# Reading the interface between a minibinder and CutA

The starting design is an 80-residue minibinder modelled against the bacterial divalent-cation tolerance protein CutA. One of its strands lies along a CutA loop, the binder loop that follows reaches a group of aromatic side chains, and other parts meet two CutA helices. Structures and outcomes here are all computed, so any change in binding is a prediction rather than a measurement.

Target sequence: MNKNHHLAVYCTCPDENTAEGMAQTLVEEGLSACINIVPTVKSVYRWQGKTEAAAESLMIIKIAISNYEKIEQRIVELHPYELPEVIGVPIIAGLEPYLAWLTQPEKES

Starting binder sequence: RSFLELVLERFKNSEILSVRPGVVTDRDGEEQRVWLVRVRLLNDSGEPVFDKEQVMVVYLEDGKLRLIQRPQHYTIRELQ

In silico complex, binder last:
């Protein structure tokens, strides 16, 4: 079974404008076929010995797993944080034509 | 490696608009000297992706260029 060749990559951004620019760039460069943007999430985290919170934006980046290292590198290049949140979650099941489209989005042209 | 070389390498896939000295102040009042690097995020055609520039807040640590983690937690002041 080759159904585990896709990831949902989660990446937070400081604001929606940053998320929109990064998502457009990643899609235009062919690194992901589709990125969802959650405009506002509340992040809670450890910061300098304390628990802090901030509003951020969240990208949910759907990729073929073969693109992971390239997309991670591109995110690091563009991201305003020293240590951006970039984590991959395996897509263990999905609508087969949709998953195929994630791998080859240009085939419909 | 010079500061300029590090900036050019780190932001090689963006248009660098300016590099200016600054200070960030955290919520505890602690200050840190930084540089404010104004960039325009570019797609692979070399065109701006969105209509506003981005300000990257950077500093040097042990000869390496670092970005401030979550710069929205700081008060940022441009020097000069």
């Amino acid at each position: 079974m080759n159904k585990n060749h896709h990831l949902a990559v989660y990446c937070t951004c400081p604001d929606e404008n940053t998320a929109e620019g990064m998502a457009q760039t990643l899609v235009e460069e062919g690194l992901s076929a589709c990125i969802n943007i959650v405009p506002t999430v509340k992040s809670v985290y450890r910061w300098q010995g304390k628990t802090e919170a901030a509003a951020e934006s969240l990208m949910i980046i759907k990729i073929a797993i073969s693109n992971y290292e390239k997309i991670e590198q591109r995110i690091v290049e563009l991201h305003p944080y020293e240590l951006p949140e970039v984590i991959g979650v395996p897509i263990i099941a999905g609508l087969e034509p949709y998953l195929a489209w994630l791998t080859q989005p240009e085939k419909e042209s | 490696r010079s500061f300029l070389e590090l900036v050019l390498e780190r932001f090689k896939n963006s248009e660098i608009l300016s590099v200016r000295p600054g200070v960030v102040t955290d919520r505890d009042g602690e200050e840190q000297r930084v540089w404010l690097v104004r960039v325009r995020l570019l797609n692979d055609s070399g065109e701006p992706v969105f209509d506003k520039e981005q300000v990257m807040v950077v500093y040097l640590e042990d000869g390496k260029l670092r970005l401030i983690q979550r710069p929205q937690h700081y008060t940022i002041r441009e020097l000069q």

Binder Arg66 and Leu67 sit against CutA's Pro80 to Glu82 stretch, while binder residues 69 to 74 spread over CutA Tyr45, Trp47 and Tyr81. On the helical side, binder Arg10 hydrogen-bonds to the backbone of CutA Val76 and Glu77, and binder Leu41 rests on CutA Leu78. Each step makes one mutation in the binder and is compared with the running best, initially the starting design.

## The rim of the interface

Step 1, p.Tyr74Trp, leaves the modelled interface about as good as before. Binder Tyr74 is a loop residue lying against CutA Trp47, and tryptophan does the same. The larger ring finds no additional partner, and the mutation is not kept.

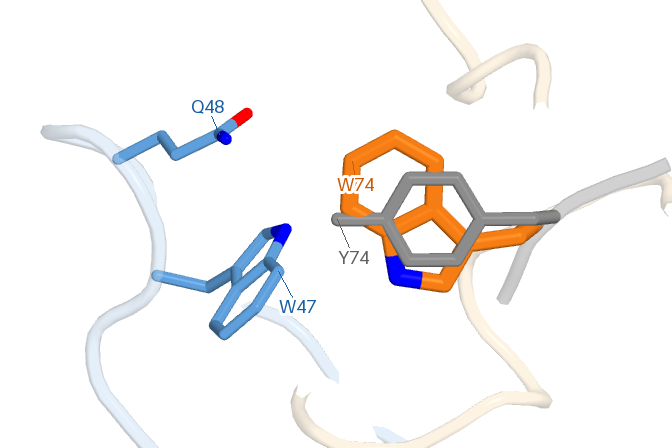
Close-up of p.Tyr74Trp, with the old side chain in gray, the new one in orange, and CutA Trp47 and Gln48 in blue. Each close-up shows one of several predicted models, with close polar atoms joined by dashes; only those that persist from model to model count as bonds in the text.

With p.Tyr74Phe in step 2, the design is about as likely to bind, by the model. Phenylalanine also rests on CutA Trp47. All three aromatics serve similarly, suggesting that neither the hydroxyl nor the exact ring size matters much. Tyrosine stays.

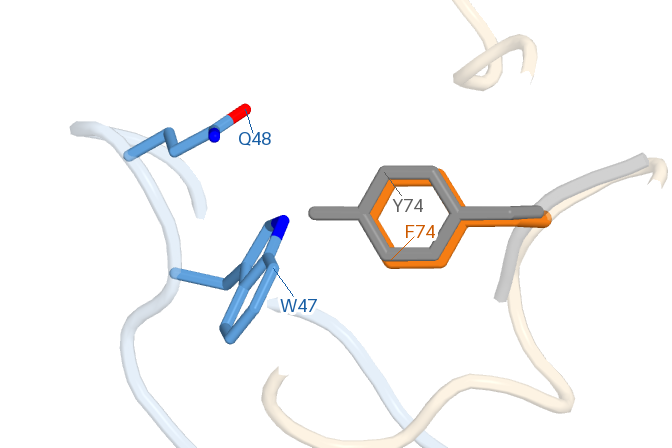
The p.Tyr74Phe mutation beside CutA Trp47 and Gln48.

Step 3 brings p.Lys12Thr and no real change in predicted binding. Neither residue makes a lasting contact with CutA from this binder loop, which probably explains why the charge is dispensable. The starting design remains the running best.

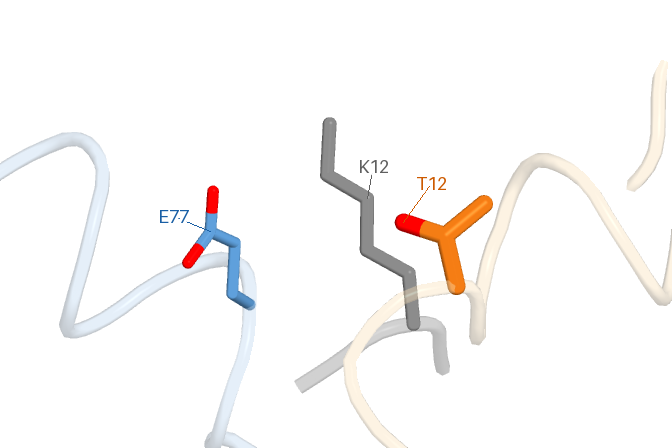
The p.Lys12Thr mutation, shown with CutA Glu77.

## Around CutA Leu78 and Pro80

The modelled interface deteriorates with p.Leu67Glu in step 4. Binder Leu67, in the fourth strand, lies against CutA Pro80, Tyr81 and Glu82 and forms a backbone hydrogen bond to that glutamate. The mutant has no reliable placement, so its contacts cannot be read. Plausibly, a carboxylate is a poor fit for a largely nonpolar patch beside another acid. Leucine is retained.

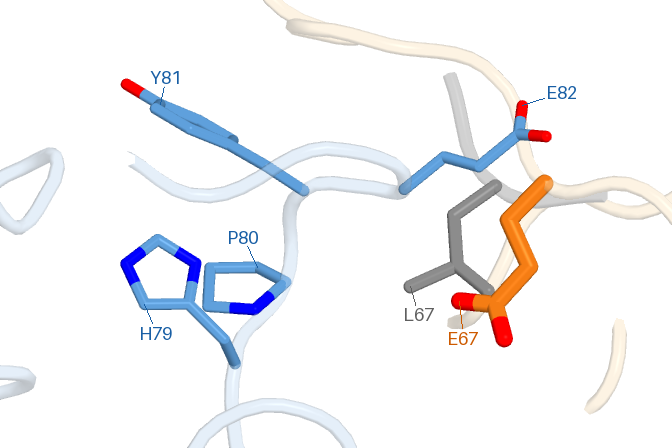
The p.Leu67Glu mutation with CutA His79, Pro80, Tyr81 and Glu82.

In step 5, p.Leu41Ile makes little difference to the modelled interface. Isoleucine keeps this binder loop's contact with CutA Leu78 and adds CutA Thr25, but binder Val49 leaves CutA Gly21. The gain and loss may cancel, and the mutation is set aside.

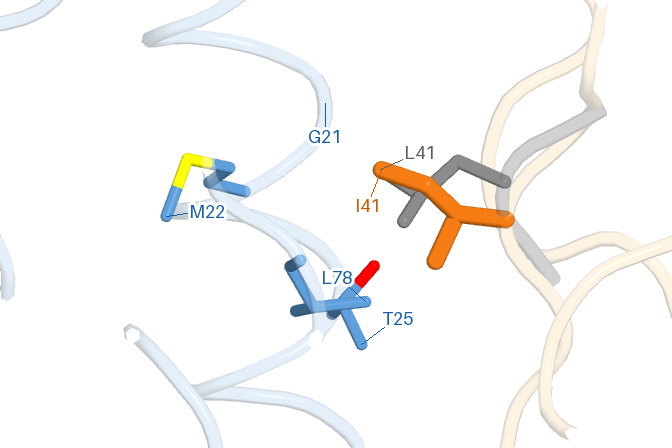
The p.Leu41Ile mutation among CutA Gly21, Met22, Thr25 and Leu78.

Step 6 introduces p.Met56Arg, and the design becomes far more likely to bind, by the model. Binder Met56, in the third strand, packs against CutA Pro80. Arginine preserves that contact and adds a hydrogen bond to the backbone of CutA Leu78, while binder Val49 gains contact with the same leucine. Arginine probably suits the site because its long stem can pack while its tip donates to a carbonyl at the end of a helix. This design becomes the running best.

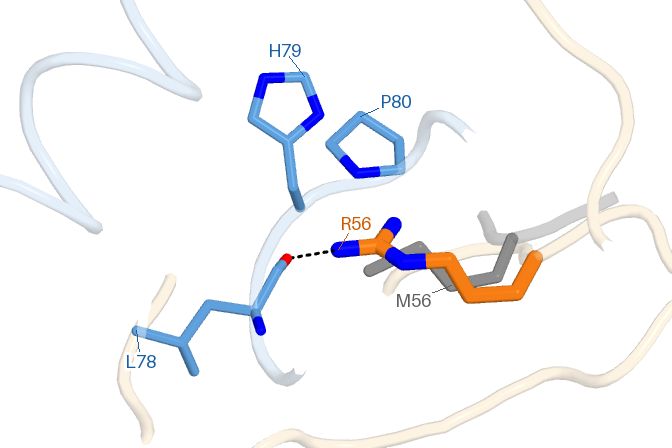
The p.Met56Arg mutation next to CutA Leu78, His79 and Pro80.

With p.Ile68Leu in step 7, the modelled interface improves. Both versions of this binder loop residue only graze CutA Pro80, Tyr81 and Glu82, so the contacts do not explain the gain. Leu68 is carried forward alongside Arg56.

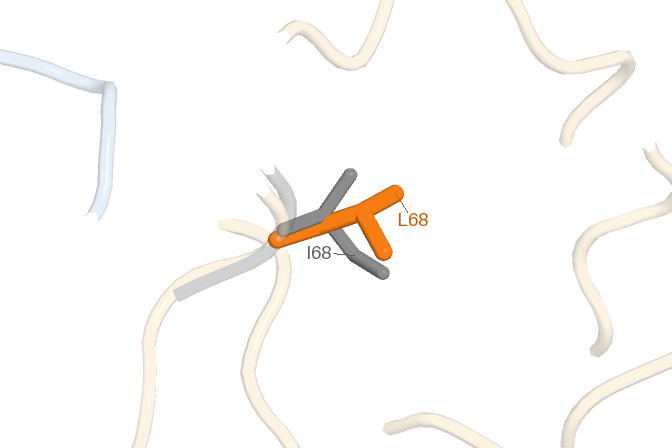
Close-up of p.Ile68Leu, with no CutA residue near enough to be drawn.

## The binder's loops and flanks

Predicted binding holds roughly steady after p.Leu42Phe in step 8. This binder loop position hydrogen-bonds to CutA Arg74 through its backbone, which either residue can do. A new hydrogen bond from binder Asn43 to CutA Glu28 brings no clear benefit, and leucine stays.

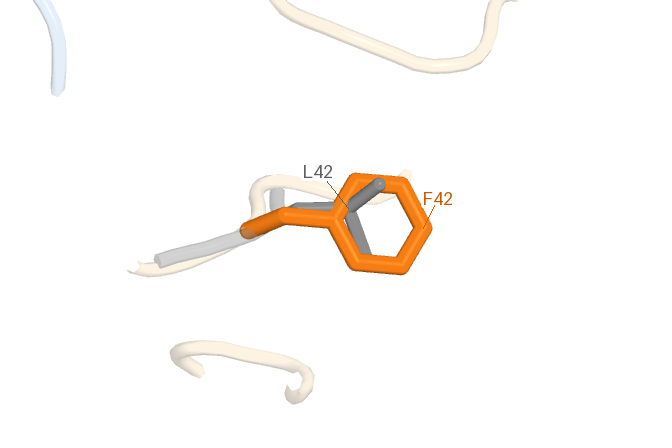
Close-up of p.Leu42Phe, where no CutA residue lies close enough to appear.

Step 9, p.Asp26Ser, has no appreciable effect on the modelled interface. Binder Asp26, in the first strand, merely brushes CutA Gln48, and serine has no persistent partner. There seems to be little to lose here, and the running best is unchanged.

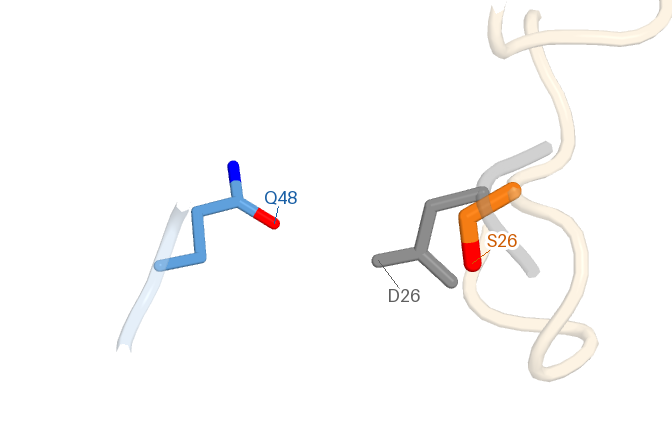
The p.Asp26Ser mutation with CutA Gln48.

In step 10, p.Pro71Ile makes the design less likely to bind, by the model. Binder Pro71 sits against CutA Tyr81, whereas isoleucine hardly reaches it. Neighbouring binder Gln72 also stops packing on that ring, although binder His73 picks up CutA Glu52. Proline may both supply a compact surface and hold the loop in a useful shape, and it is retained.

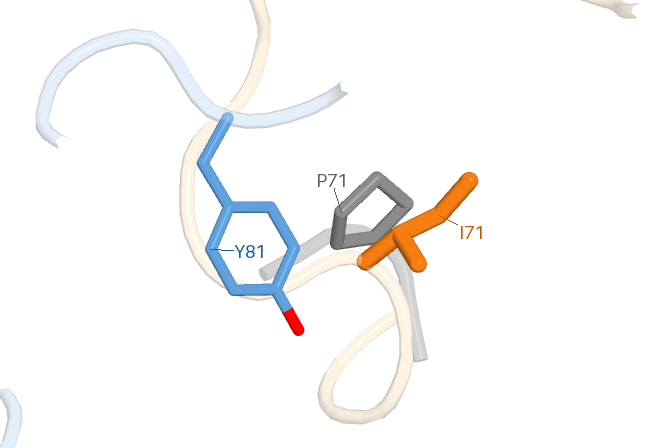
The p.Pro71Ile mutation beside CutA Tyr81.

## The helix end and the aromatic patch

The modelled interface deteriorates sharply in step 11, with p.Arg10Glu. In the running best, binder Arg10 reaches from the first helix to hydrogen-bond with the backbone of CutA Val76. Glutamate cannot donate that bond and makes no stable contact. Binder Leu41 also loses CutA Leu78, and binder Gln69 loses CutA Tyr81, while binder His73 gains CutA Glu52. The scattered losses suggest that the arginine helps seat the whole binder, and it stays.

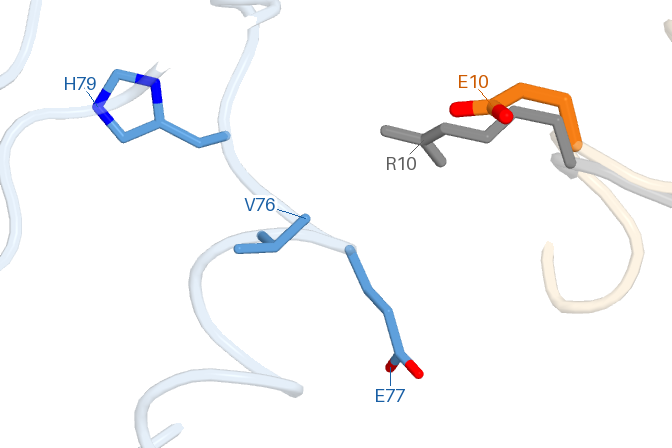
The p.Arg10Glu mutation with CutA Val76, Glu77 and His79.

Step 12 makes p.His73Leu, and the modelled interface improves. Binder His73 hydrogen-bonds to CutA Tyr45 and lies against both it and CutA Trp47. Leucine trades these for CutA Ala54. In the same loop, binder Arg70 shifts its packing from CutA Trp47 to Glu56, and binder Gln72 gains CutA Pro14. Further away, binder Arg27 loses its salt bridge to CutA Glu52, and binder Phe50 leaves CutA Met22.

A nonpolar side chain may let the loop settle more comfortably, though this mixed exchange offers no single cause. Leu73 joins the running best.

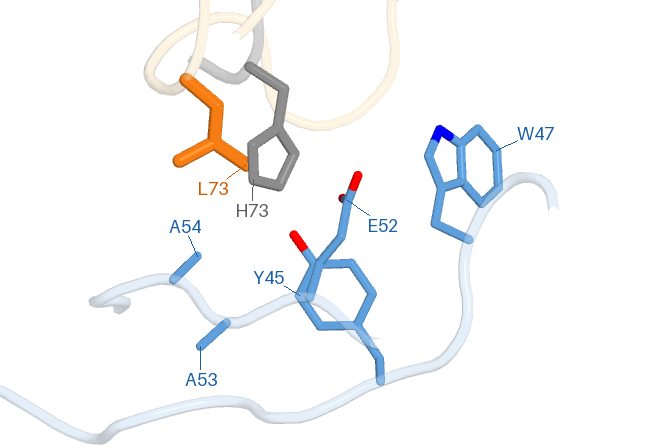
The p.His73Leu mutation among CutA Tyr45, Trp47, Glu52, Ala53 and Ala54.

After p.Leu41Phe in step 13, the design is more likely to bind, by the model. Phenylalanine keeps the contact with CutA Leu78, and binder Phe50 regains CutA Met22. A broad ring may cover this hydrophobic spot more fully than leucine or isoleucine does. Phe41 is carried forward.

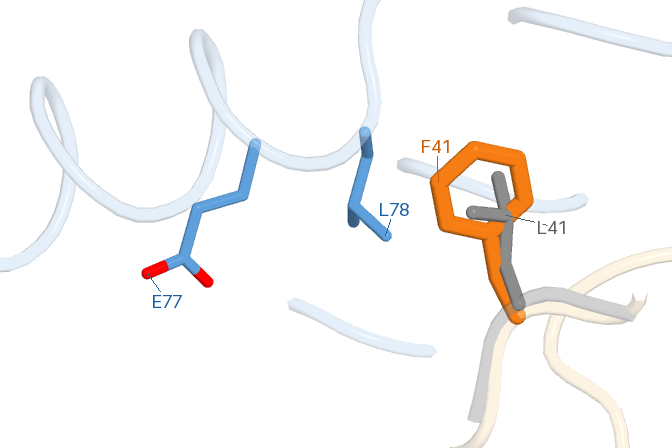
The p.Leu41Phe mutation near CutA Glu77 and Leu78.

Step 14, p.Gln69Pro, leaves the design much less likely to bind, by the model. Binder Gln69 packs against CutA Trp47, Tyr81 and Leu83 and hydrogen-bonds to the backbone of CutA Glu82 and Leu83. Proline lacks both the reach and the polar groups, and only skims the surface. Binder Arg70 also loses CutA Tyr81, and binder Leu73 moves from CutA Ala54 to Tyr45 and Trp47. The glutamine appears to anchor this loop, and it is retained.

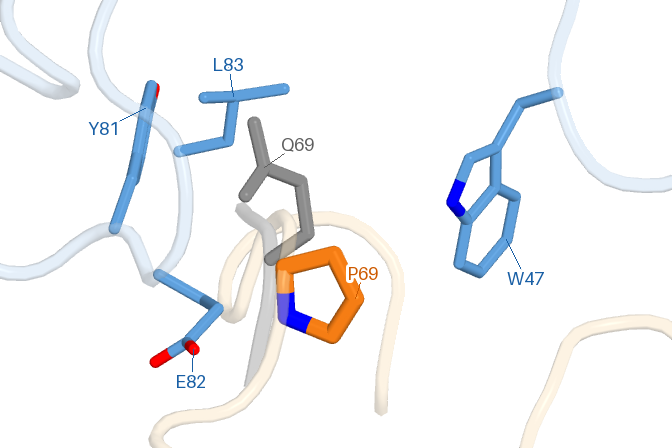
The p.Gln69Pro mutation with CutA Trp47, Tyr81, Glu82 and Leu83.

With p.Arg10Phe in step 15, the modelled interface deteriorates greatly. Binder Arg10's hydrogen bonds to the backbone of CutA Val76 and Glu77 disappear, and the ring finds no lasting partner. Binder Gln69, Gln72 and Leu73 also lose their packing on CutA Tyr81, Pro14 and Ala54 respectively, with the leucine moving to CutA Tyr45. Phenylalanine is uncharged, so repulsion alone is unlikely to explain this position's sensitivity. Arginine stays.

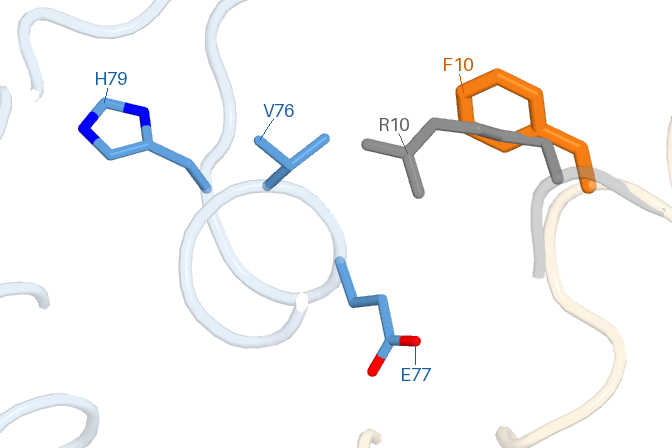
The p.Arg10Phe mutation beside CutA Val76, Glu77 and His79.

In step 16, p.Phe41Tyr leaves the design about equally likely to bind, by the model. Tyrosine still rests on CutA Leu78, which binder Phe50 now contacts too, but binder Asp44 loses its contacts with CutA Glu29, both a backbone hydrogen bond and a close approach of like charges. The ring seems to be what counts, and the running best keeps phenylalanine.

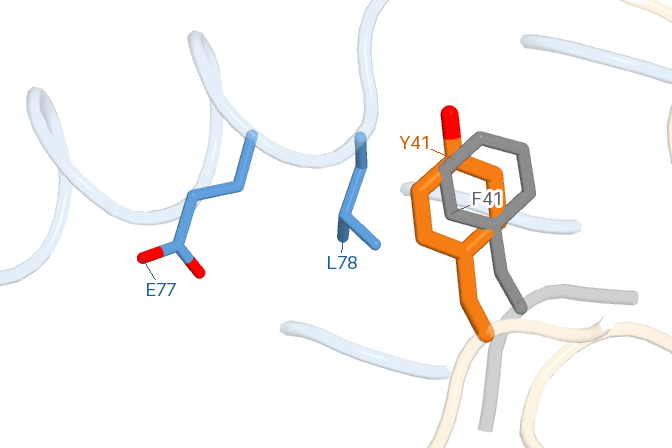
The p.Phe41Tyr mutation with CutA Glu77 and Leu78.

Step 17 tries p.Arg10Tyr, and the modelled interface deteriorates severely. Tyrosine makes only glancing contact with CutA Val76, and its hydroxyl does not replace the backbone hydrogen bonds. Together, the substitutions at binder position 10 suggest a need for a long, flexible, positively charged donor. Arginine is retained.

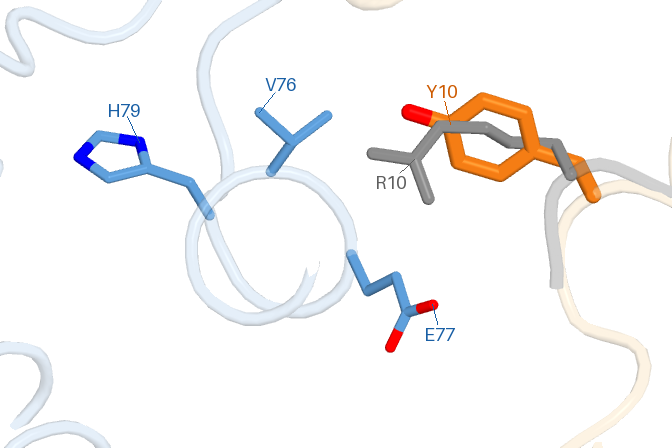
The p.Arg10Tyr mutation near CutA Val76, Glu77 and His79.

The design is less likely to bind, by the model, after p.Arg70Leu in step 18. Binder Arg70 lies against CutA Tyr45 and Tyr81 and forms a salt bridge with CutA Glu56. Leucine keeps both tyrosines and adds CutA Trp47, but the salt bridge goes, as does binder Leu73's contact with CutA Ala54. The extra nonpolar contact apparently cannot compensate, so the mutation is dropped.

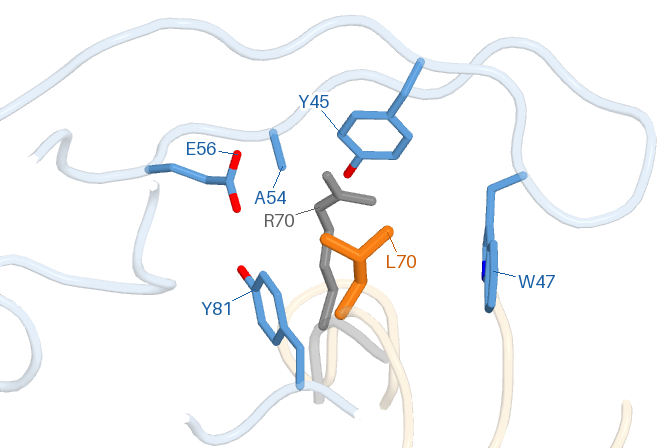
The p.Arg70Leu mutation among CutA Tyr45, Trp47, Ala54, Glu56 and Tyr81.

In step 19, p.Gln72Leu causes the modelled interface to deteriorate. Binder Gln72 packs against CutA Pro14 and Tyr81 and hydrogen-bonds to the tyrosine. Leucine keeps the proline but exchanges the tyrosine for CutA Ala54 and Glu56. Binder Gln69 and Arg70 also lose CutA Tyr81, and the arginine's salt bridge breaks, while binder Arg70 gains CutA Trp47 and binder Leu73 gains CutA Tyr45 and Trp47. The glutamine's hydrogen bond probably keeps the loop aligned, and glutamine stays.

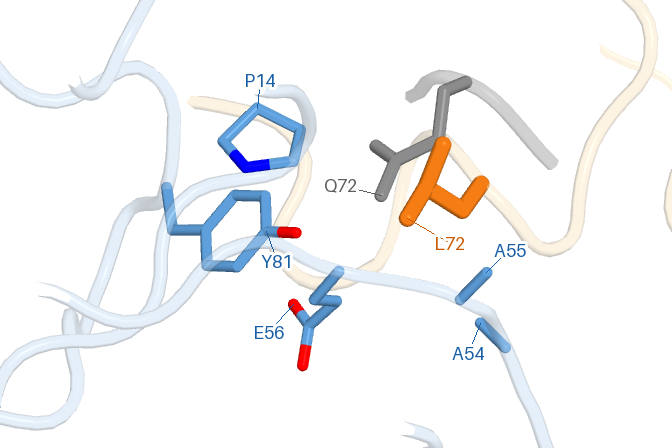
The p.Gln72Leu mutation with CutA Pro14, Ala54, Ala55, Glu56 and Tyr81.

## The whole interface

The overall best design carries p.Leu41Phe, p.Met56Arg, p.Ile68Leu and p.His73Leu. By the model, it is far more likely to bind than the starting design, and its interface is predicted with confidence.

Final binder sequence: RSFLELVLERFKNSEILSVRPGVVTDRDGEEQRVWLVRVRFLNDSGEPVFDKEQVRVVYLEDGKLRLLQRPQLYTIRELQ

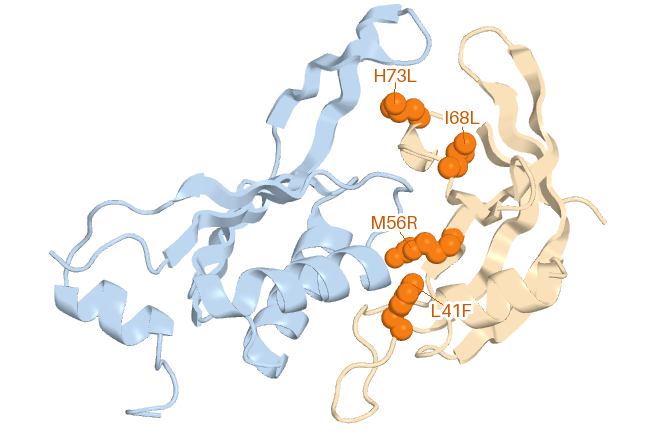
The whole final complex, with CutA in pale blue, the binder in pale orange, and side chains that differ from the start as orange spheres.

At the CutA helix ending in Val76, Glu77 and Leu78, the predictions favor long, positively charged donors that reach the backbone, supplied by binder Arg10 and Arg56. They also favor an aromatic ring at binder position 41 against the CutA Leu78 side chain.

Around CutA Tyr81, they favor a mixture of packing and precise polar contacts. Binder Leu67 and Pro71 provide nonpolar surface, binder Gln69 and Gln72 provide hydrogen bonds, and binder Arg70 pairs with CutA Glu56. Leucine is preferred at binder positions 68 and 73, for less certain reasons, while binder positions 12, 26, 42 and 74 tolerate the alternatives tried.

The predictions argue against an acid or an aromatic at binder position 10, an acid at 67, proline at 69 and isoleucine at 71. They also argue against replacing binder Arg70 or Gln72 with leucine: even on this aromatic surface, added nonpolar contact does not appear to repay the loss of a well-placed polar bond.